Client: The target is UPF0102 protein DEF51_54115 from Myxococcota.

Target sequence: MGRHRVGGGRDLRSRQARAADKRALGARAEAIVAAELERRGCLIVARNARVGRLEIDIVARRGRLAIFCEVRARARSGGFSPLETIDEAKTERIRRAAVGWMSAHGWPGISARFDAAAVTFDSPEGEIDYLEDAF

Starting binder: MDEYERSVLKHLKGEGKKIFIELEKNRRIHRKIQKKIVILKKLSKNDPKFQKELEKAEKEFEEVKKIIKELREKEENL

Predicted starting complex, target first:
Amino acid sequence: MGRHRVGGGRDLRSRQARAADKRALGARAEAIVAAELERRGCLIVARNARVGRLEIDIVARRGRLAIFCEVRARARSGGFSPLETIDEAKTERIRRAAVGWMSAHGWPGISARFDAAAVTFDSPEGEIDYLEDAF
Amino acid sequence: MDEYERSVLKHLKGEGKKIFIELEKNRRIHRKIQKKIVILKKLSKNDPKFQKELEKAEKEFEEVKKIIKELREKEENL
Repeated sequence: MGRHRVGGGRDLRSRQARAADKRALGARAEAIVAAELERRGCLIVARNARVGRLEIDIVARRGRLAIFCEVRARARSGGFSPLETIDEAKTERIRRAAVGWMSAHGWPGISARFDAAAVTFDSPEGEIDYLEDAF
Repeated sequence: MDEYERSVLKHLKGEGKKIFIELEKNRRIHRKIQKKIVILKKLSKNDPKFQKELEKAEKEFEEVKKIIKELREKEENL
């Protein structure tokens, strides 16, 4: 469905196939980052956590530390790093959403950390680049 | 100061408040250095004279990460 000629009735299906591939790549990246956080001793509390209209990619805990992690994925390398993927407007919204999340879950005494991760799929396994205190 | 910072500060006193203020100060510095590194990486690809400035910024970045780690440890020990 994703290999299409110019023109015609296949253009919508090609866009739908590309969107599905991007969502699948994002889900794979989130799983990789979640597994890495677990390897580092964190409990994954939520993935794709919704606060209002915002979605937080990963919410994790390690003892009295809450971790809110934004995850970005790319199909292949392009000079990609977590430093280059930080969107300030989105990160400000995530920080506000974290206040709501922690209040709703009874976490007001828990310290928060806001992390970013990038996963590059030059190979099927993906390469993770993780930045603590990213935002 | 953003909403997250304000929400935390409302509940802090004494040493905890001092540590949090210093922690957030260093996190702001950390973010500034992040932006500087992104710019310097782009510049150094086209002009090697920026490589020394990039290396200095990367060293400063590691120094502030260490300060943040130390402040987090103090926060955990309250």

Consultant: All structures and binding outcomes here are computer predictions, not measurements.

Client: What comes of changing the binder's Val38 to Ile in helix 2 and Glu75 to Phe in helix 3?

Consultant: The pair ranks better and becomes the current lead. Ile38 rests against target Glu84, as valine does, while Phe75 replaces a hydrogen bond to target Ser111 with packing. Added nonpolar surface may help at either site.

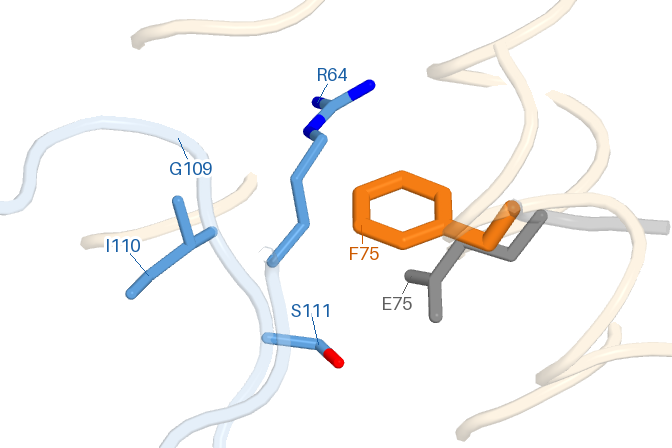
Glu75 to Phe near target Arg64, Ile110 and Ser111, with the old side chain gray, the new orange and target residues blue. Dashes in these pictures mark polar contacts in a single prediction; only those that persist from model to model count as bonds in the text.

Client: And Phe20 to Asn, Arg31 to Lys and Arg72 to Lys on that design?

Consultant: Predicted affinity decreases sharply. No reliable pose emerges, so the new contacts are unknown. In the current lead, Arg31 lies against target Ala134 and Phe135, Arg72 meets target Leu65, and Phe20 grazes target Ser111.

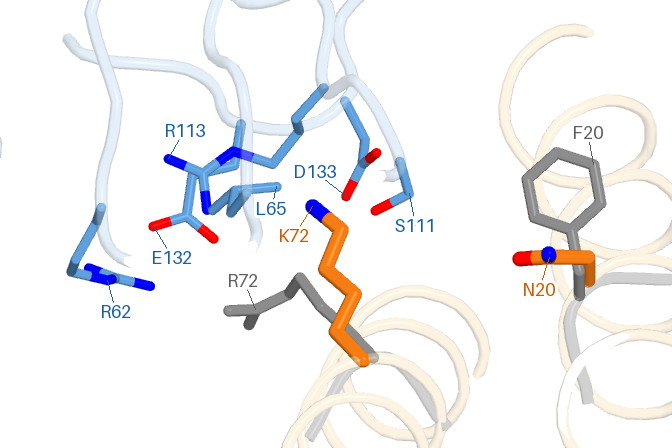
Arg72 to Lys and Phe20 to Asn, overlaid on the earlier pose near target Leu65, Ser111 and Arg113.

Client: What about Tyr4 to Phe and Glu5 to Gln in helix 1?

Consultant: This scores far below the current lead. Phe4 still contacts target Ala112 and Phe114 but lacks the hydroxyl for hydrogen bonding to Ala112's backbone. Neutral Gln5 gives up the salt bridge to target Arg95. Either loss could matter.

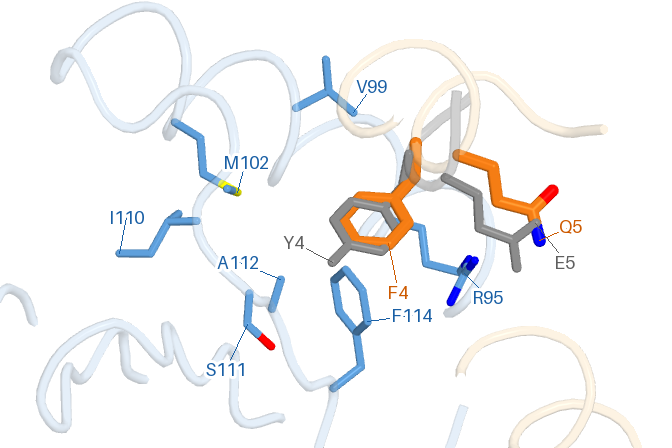
Tyr4 to Phe and Glu5 to Gln beside target Arg95, Ala112 and Phe114.

Client: Val8 to Ala with Phe75 to Val?

Consultant: That ranks worse. Ala8 no longer reaches target Gly109, and Val75 only brushes target Ser111, suggesting that the smaller side chains cover this stretch less well.

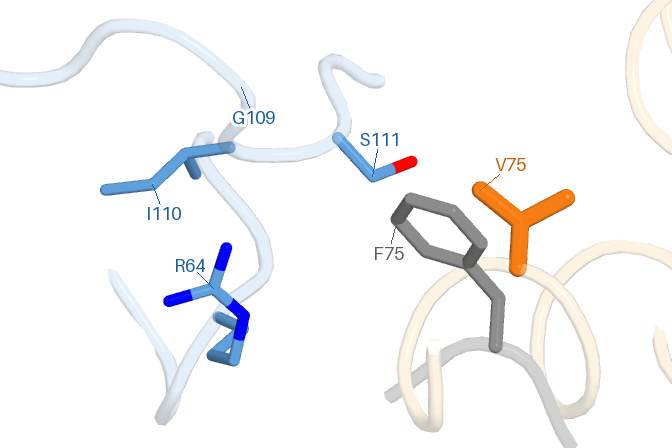
Phe75 to Val near target Ile110 and Ser111.

Client: How do Glu3 to Gln and Phe20 to Glu fare?

Consultant: They are predicted to destabilize the complex greatly. Both positions lose only faint contacts, but the binder shifts, separating its Asp2 from target Arg95 and its Tyr4 from target Ala112. That disturbance may explain the cost.

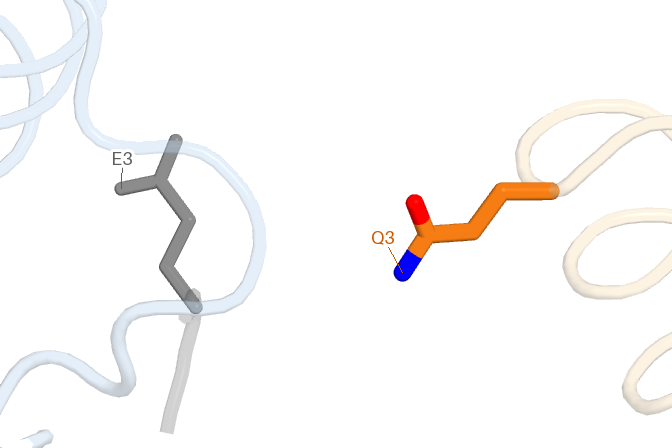
Glu3 to Gln, with the old binder overlaid on the new pose.

Client: His30 to Lys and Ile38 to Asn, both in helix 2?

Consultant: The trial ranks far worse. Lys30 hydrogen bonds to the target backbone at Glu132 instead of Asp133. Asn38 still meets target Glu84, with less nonpolar surface, and binder Lys45 leaves target Phe80. The effects cannot be separated.

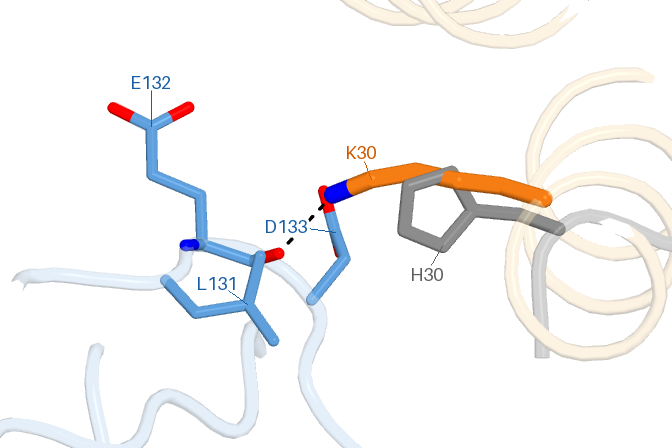
His30 to Lys beside target Glu132 and Asp133.

Client: What happens with Arg27 to Lys, Arg31 to Glu and Glu76 to Tyr?

Consultant: Predicted affinity decreases. Tyr76 gains hydrogen bonds to target Arg64 and Ser111, but Lys27 lacks arginine's salt bridge to target Asp133, and Glu31 largely withdraws from target Ala134 and Phe135. The losses seem to outweigh the gains.

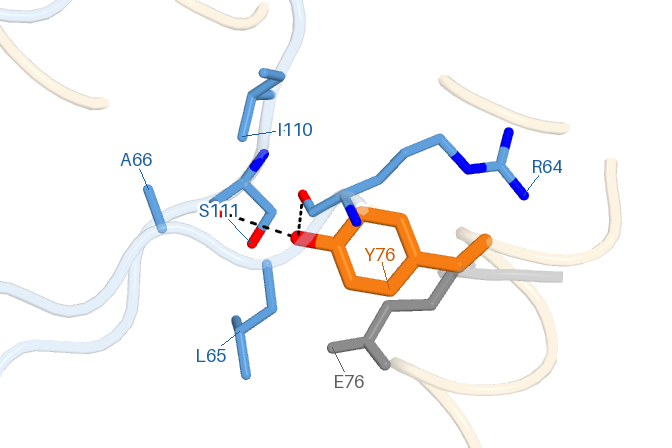
Glu76 to Tyr near target Arg64, Leu65 and Ser111.

Client: Arg31 to Leu with Phe75 to Ile?

Consultant: The ranking is about unchanged, and the current lead stays. Packing fades at both sites, and binder Arg27 leaves target Asp133. Possibly in compensation, Leu31 removes a positive charge near target Arg95, which now pairs with binder Glu24.

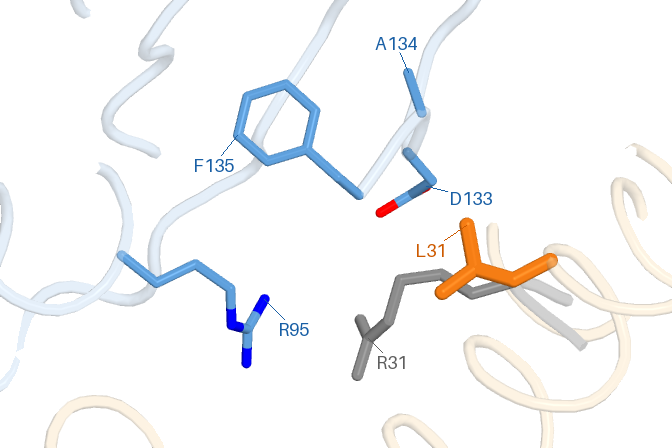
Arg31 to Leu near target Arg95, Ala134 and Phe135.

Client: And Ser7 to Tyr with His30 to Gly?

Consultant: It scores below the current lead. Tyr7 extends beyond target Val99 to Met102, Ser103 and Pro108, but Gly30 abandons target Asp133. Glycine may also loosen helix 2.

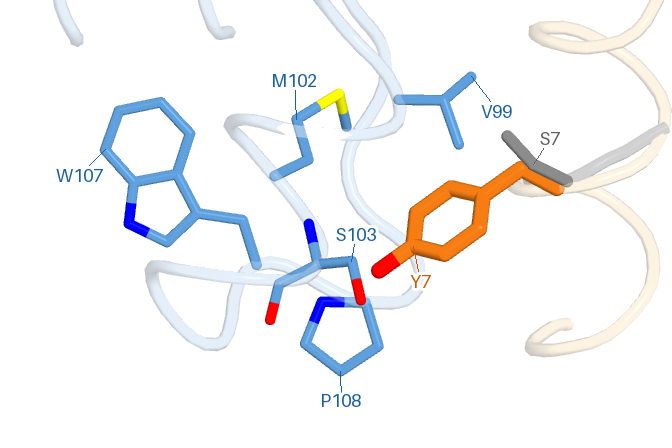
Ser7 to Tyr beside target Val99, Met102 and Pro108.

Client: Glu24 to Asn in helix 2, plus Leu78 to Met at the tail?

Consultant: Predicted affinity decreases steeply. Asn24 loses a marginal contact with target Arg95, Met78 skims target Arg64 just as leucine does, and binder His11 leaves target Gly109. These small changes hardly explain the drop.

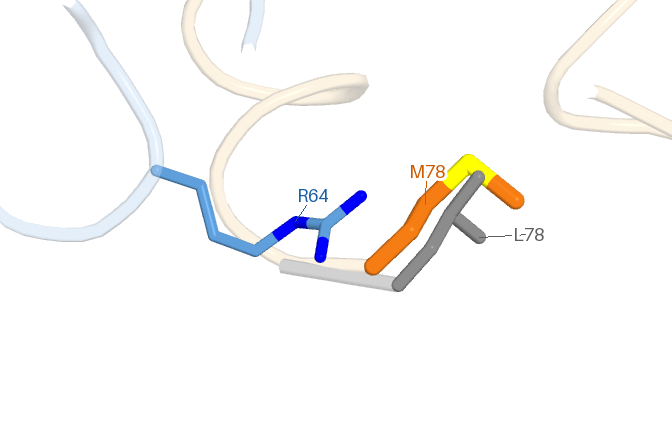
Leu78 to Met near target Arg64.

Client: What of Ile38 to Asn, Lys45 to Tyr and Ile68 to Arg?

Consultant: Together they rank worse. Arg68 gains a salt bridge to target Asp133, but Asn38 scarcely reaches target Glu84 and Tyr45 loses target Phe80. Binder Glu5 also parts from target Arg95, which may add to the cost.

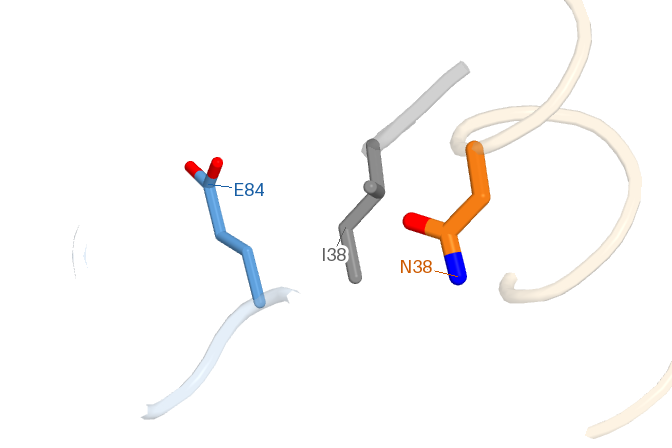
Ile38 to Asn beside target Glu84.

Client: Glu5 to Asp, Gln34 to Ile and Arg72 to Lys?

Consultant: This trial scores far below the current lead. Asp5 keeps the bridge to target Arg95 and Lys72 gains one to target Asp133. The trouble may be that Ile34 loses target Ala134, while binder His11 leaves target Pro108 and Gly109, and binder Arg27 loses its hydrogen bond to target Ala112.

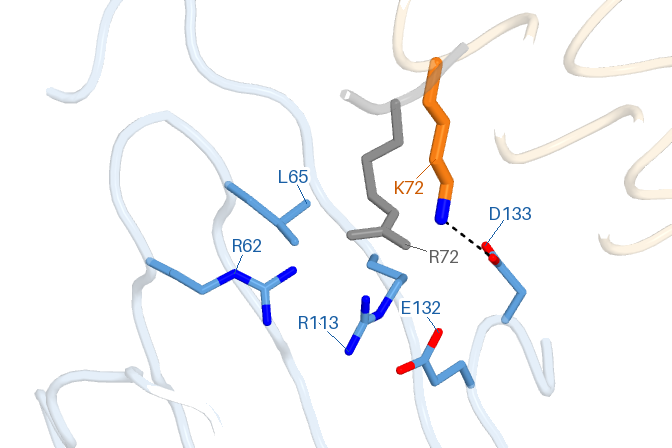
Arg72 to Lys near target Arg113 and Asp133.

Client: How about His30 to Ile and Ile68 to Val?

Consultant: Predicted affinity increases, making this the current lead. Both new residues only graze target Asp133, so histidine's hydrogen bond there appears dispensable. Binder Gln34 gains a hydrogen bond to the backbone of target Glu132, and binder Glu76 settles against target Arg64, so the benefit may be indirect.

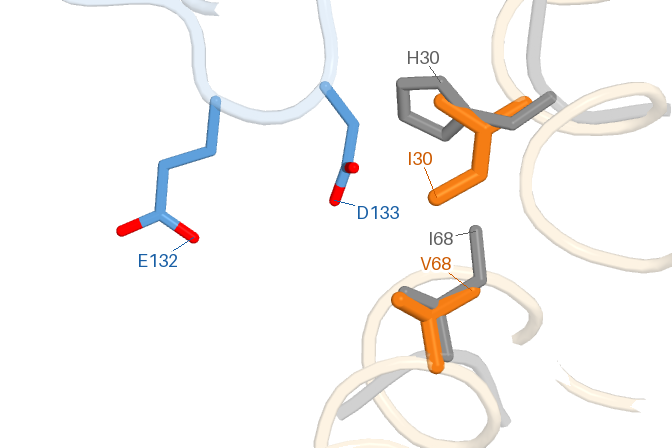
His30 to Ile and Ile68 to Val near target Glu132 and Asp133.

Client: His11 to Ala, Gln34 to His and Glu55 to Asp?

Consultant: These are predicted to destabilize the complex. Little Ala11 cannot reach target Pro108 and Gly109. His34 stays on target Leu131 but loses glutamine's hydrogen bonds to the neighboring backbone. Position 55 has no lasting contact either way.

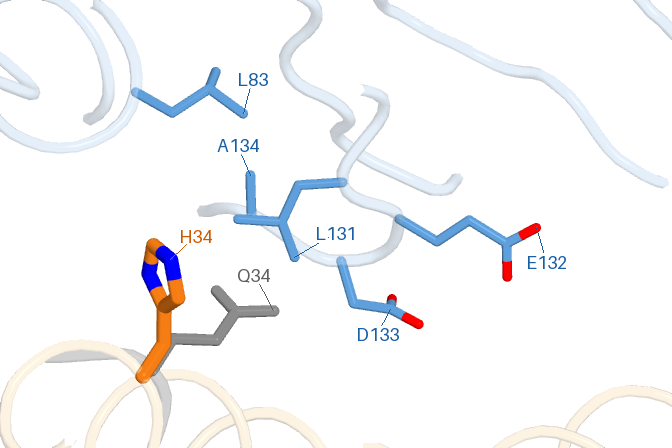
Gln34 to His beside target Leu131, Glu132 and Asp133.

Client: What do the charge reversals Glu5 to Lys and Lys45 to Glu do?

Consultant: They rank worse. Positive Lys5 cannot pair with target Arg95 as glutamate does, and Glu45 loses lysine's packing against target Phe80.

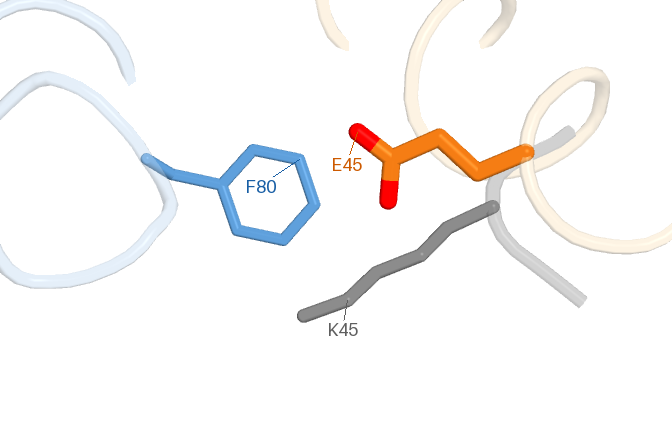
Lys45 to Glu near target Phe80.

Client: And Gln34 to His, Asp47 to Asn and Arg72 to Glu?

Consultant: This scores above the current lead and replaces it. Arg72 sits near the like charges of target Arg62 and Arg113, whereas Glu72 forms a salt bridge with Arg113, despite nearby target Asp133. That plausibly helps, though the substitution is not isolated. His34 again rests on target Leu131, and loop position 47 stays off the interface.

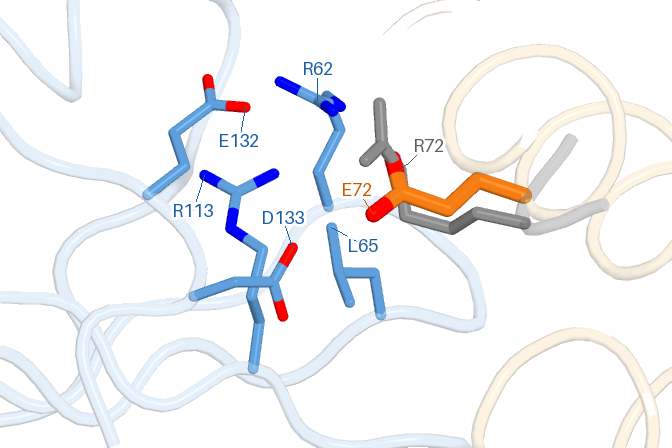
Arg72 to Glu near target Arg62, Arg113 and Asp133.

Client: Arg27 to His, Arg31 to Glu and Glu76 to Gln?

Consultant: The variant ranks far worse. Without a trustworthy pose, its contacts are unknown. In the current lead, Arg27 engages target Ala112, Arg113 and Asp133, Arg31 meets target Ala134 and Phe135, and Glu76 hydrogen bonds to the backbone of target Arg64.

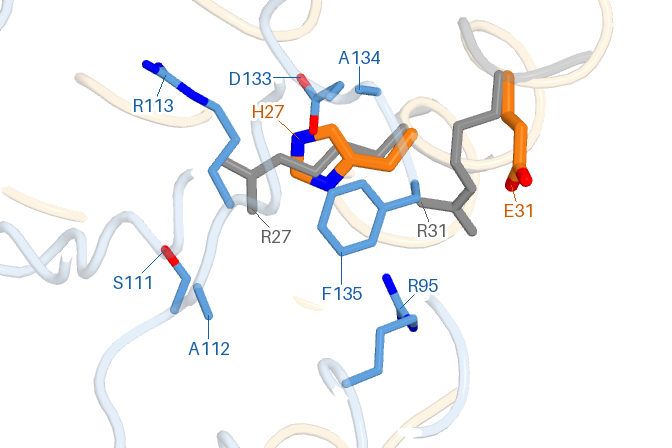
Arg27 to His and Arg31 to Glu, overlaid on the earlier pose near target Arg95, Asp133 and Phe135.

Client: Which design is best overall?

Consultant: The one carrying His30 to Ile, Gln34 to His, Val38 to Ile, Asp47 to Asn, Ile68 to Val, Arg72 to Glu and Glu75 to Phe. It ranks far better than the start, with a confidently predicted interface.

Final binder: MDEYERSVLKHLKGEGKKIFIELEKNRRIIRKIHKKIIILKKLSKNNPKFQKELEKAEKEFEEVKKIVKELEEKFENL

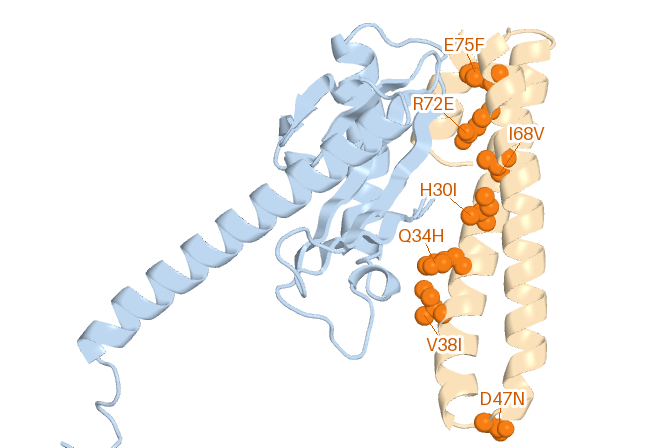
The final complex, with the target pale blue, the binder pale orange and substituted side chains as orange spheres.

Client: So what does this target want from a binder?

Consultant: In and just before helix 1, the predictions favor acidic Asp2, Glu3 and Glu5 facing target Arg95 and Arg96. They also favor Tyr4, which both packs and hydrogen bonds at target Ala112, and enough bulk at Val8 and His11 to reach the target loop around Gly109.

In helix 2, they favor Arg27 linking target Ala112 and Asp133, and nonpolar Ile38 against target Glu84. In helix 3, they favor acidic Glu72 opposite target Arg113 and a large residue such as Phe75 beside target Ser111, although Ile75 is tolerated alongside Leu31.

They disfavor variants that remove the acid at binder position 5, shrink 8 or 11, replace Arg27, put glycine at 30, or make 20 or 38 polar. Because every trial combines substitutions, each of these preferences remains an inference.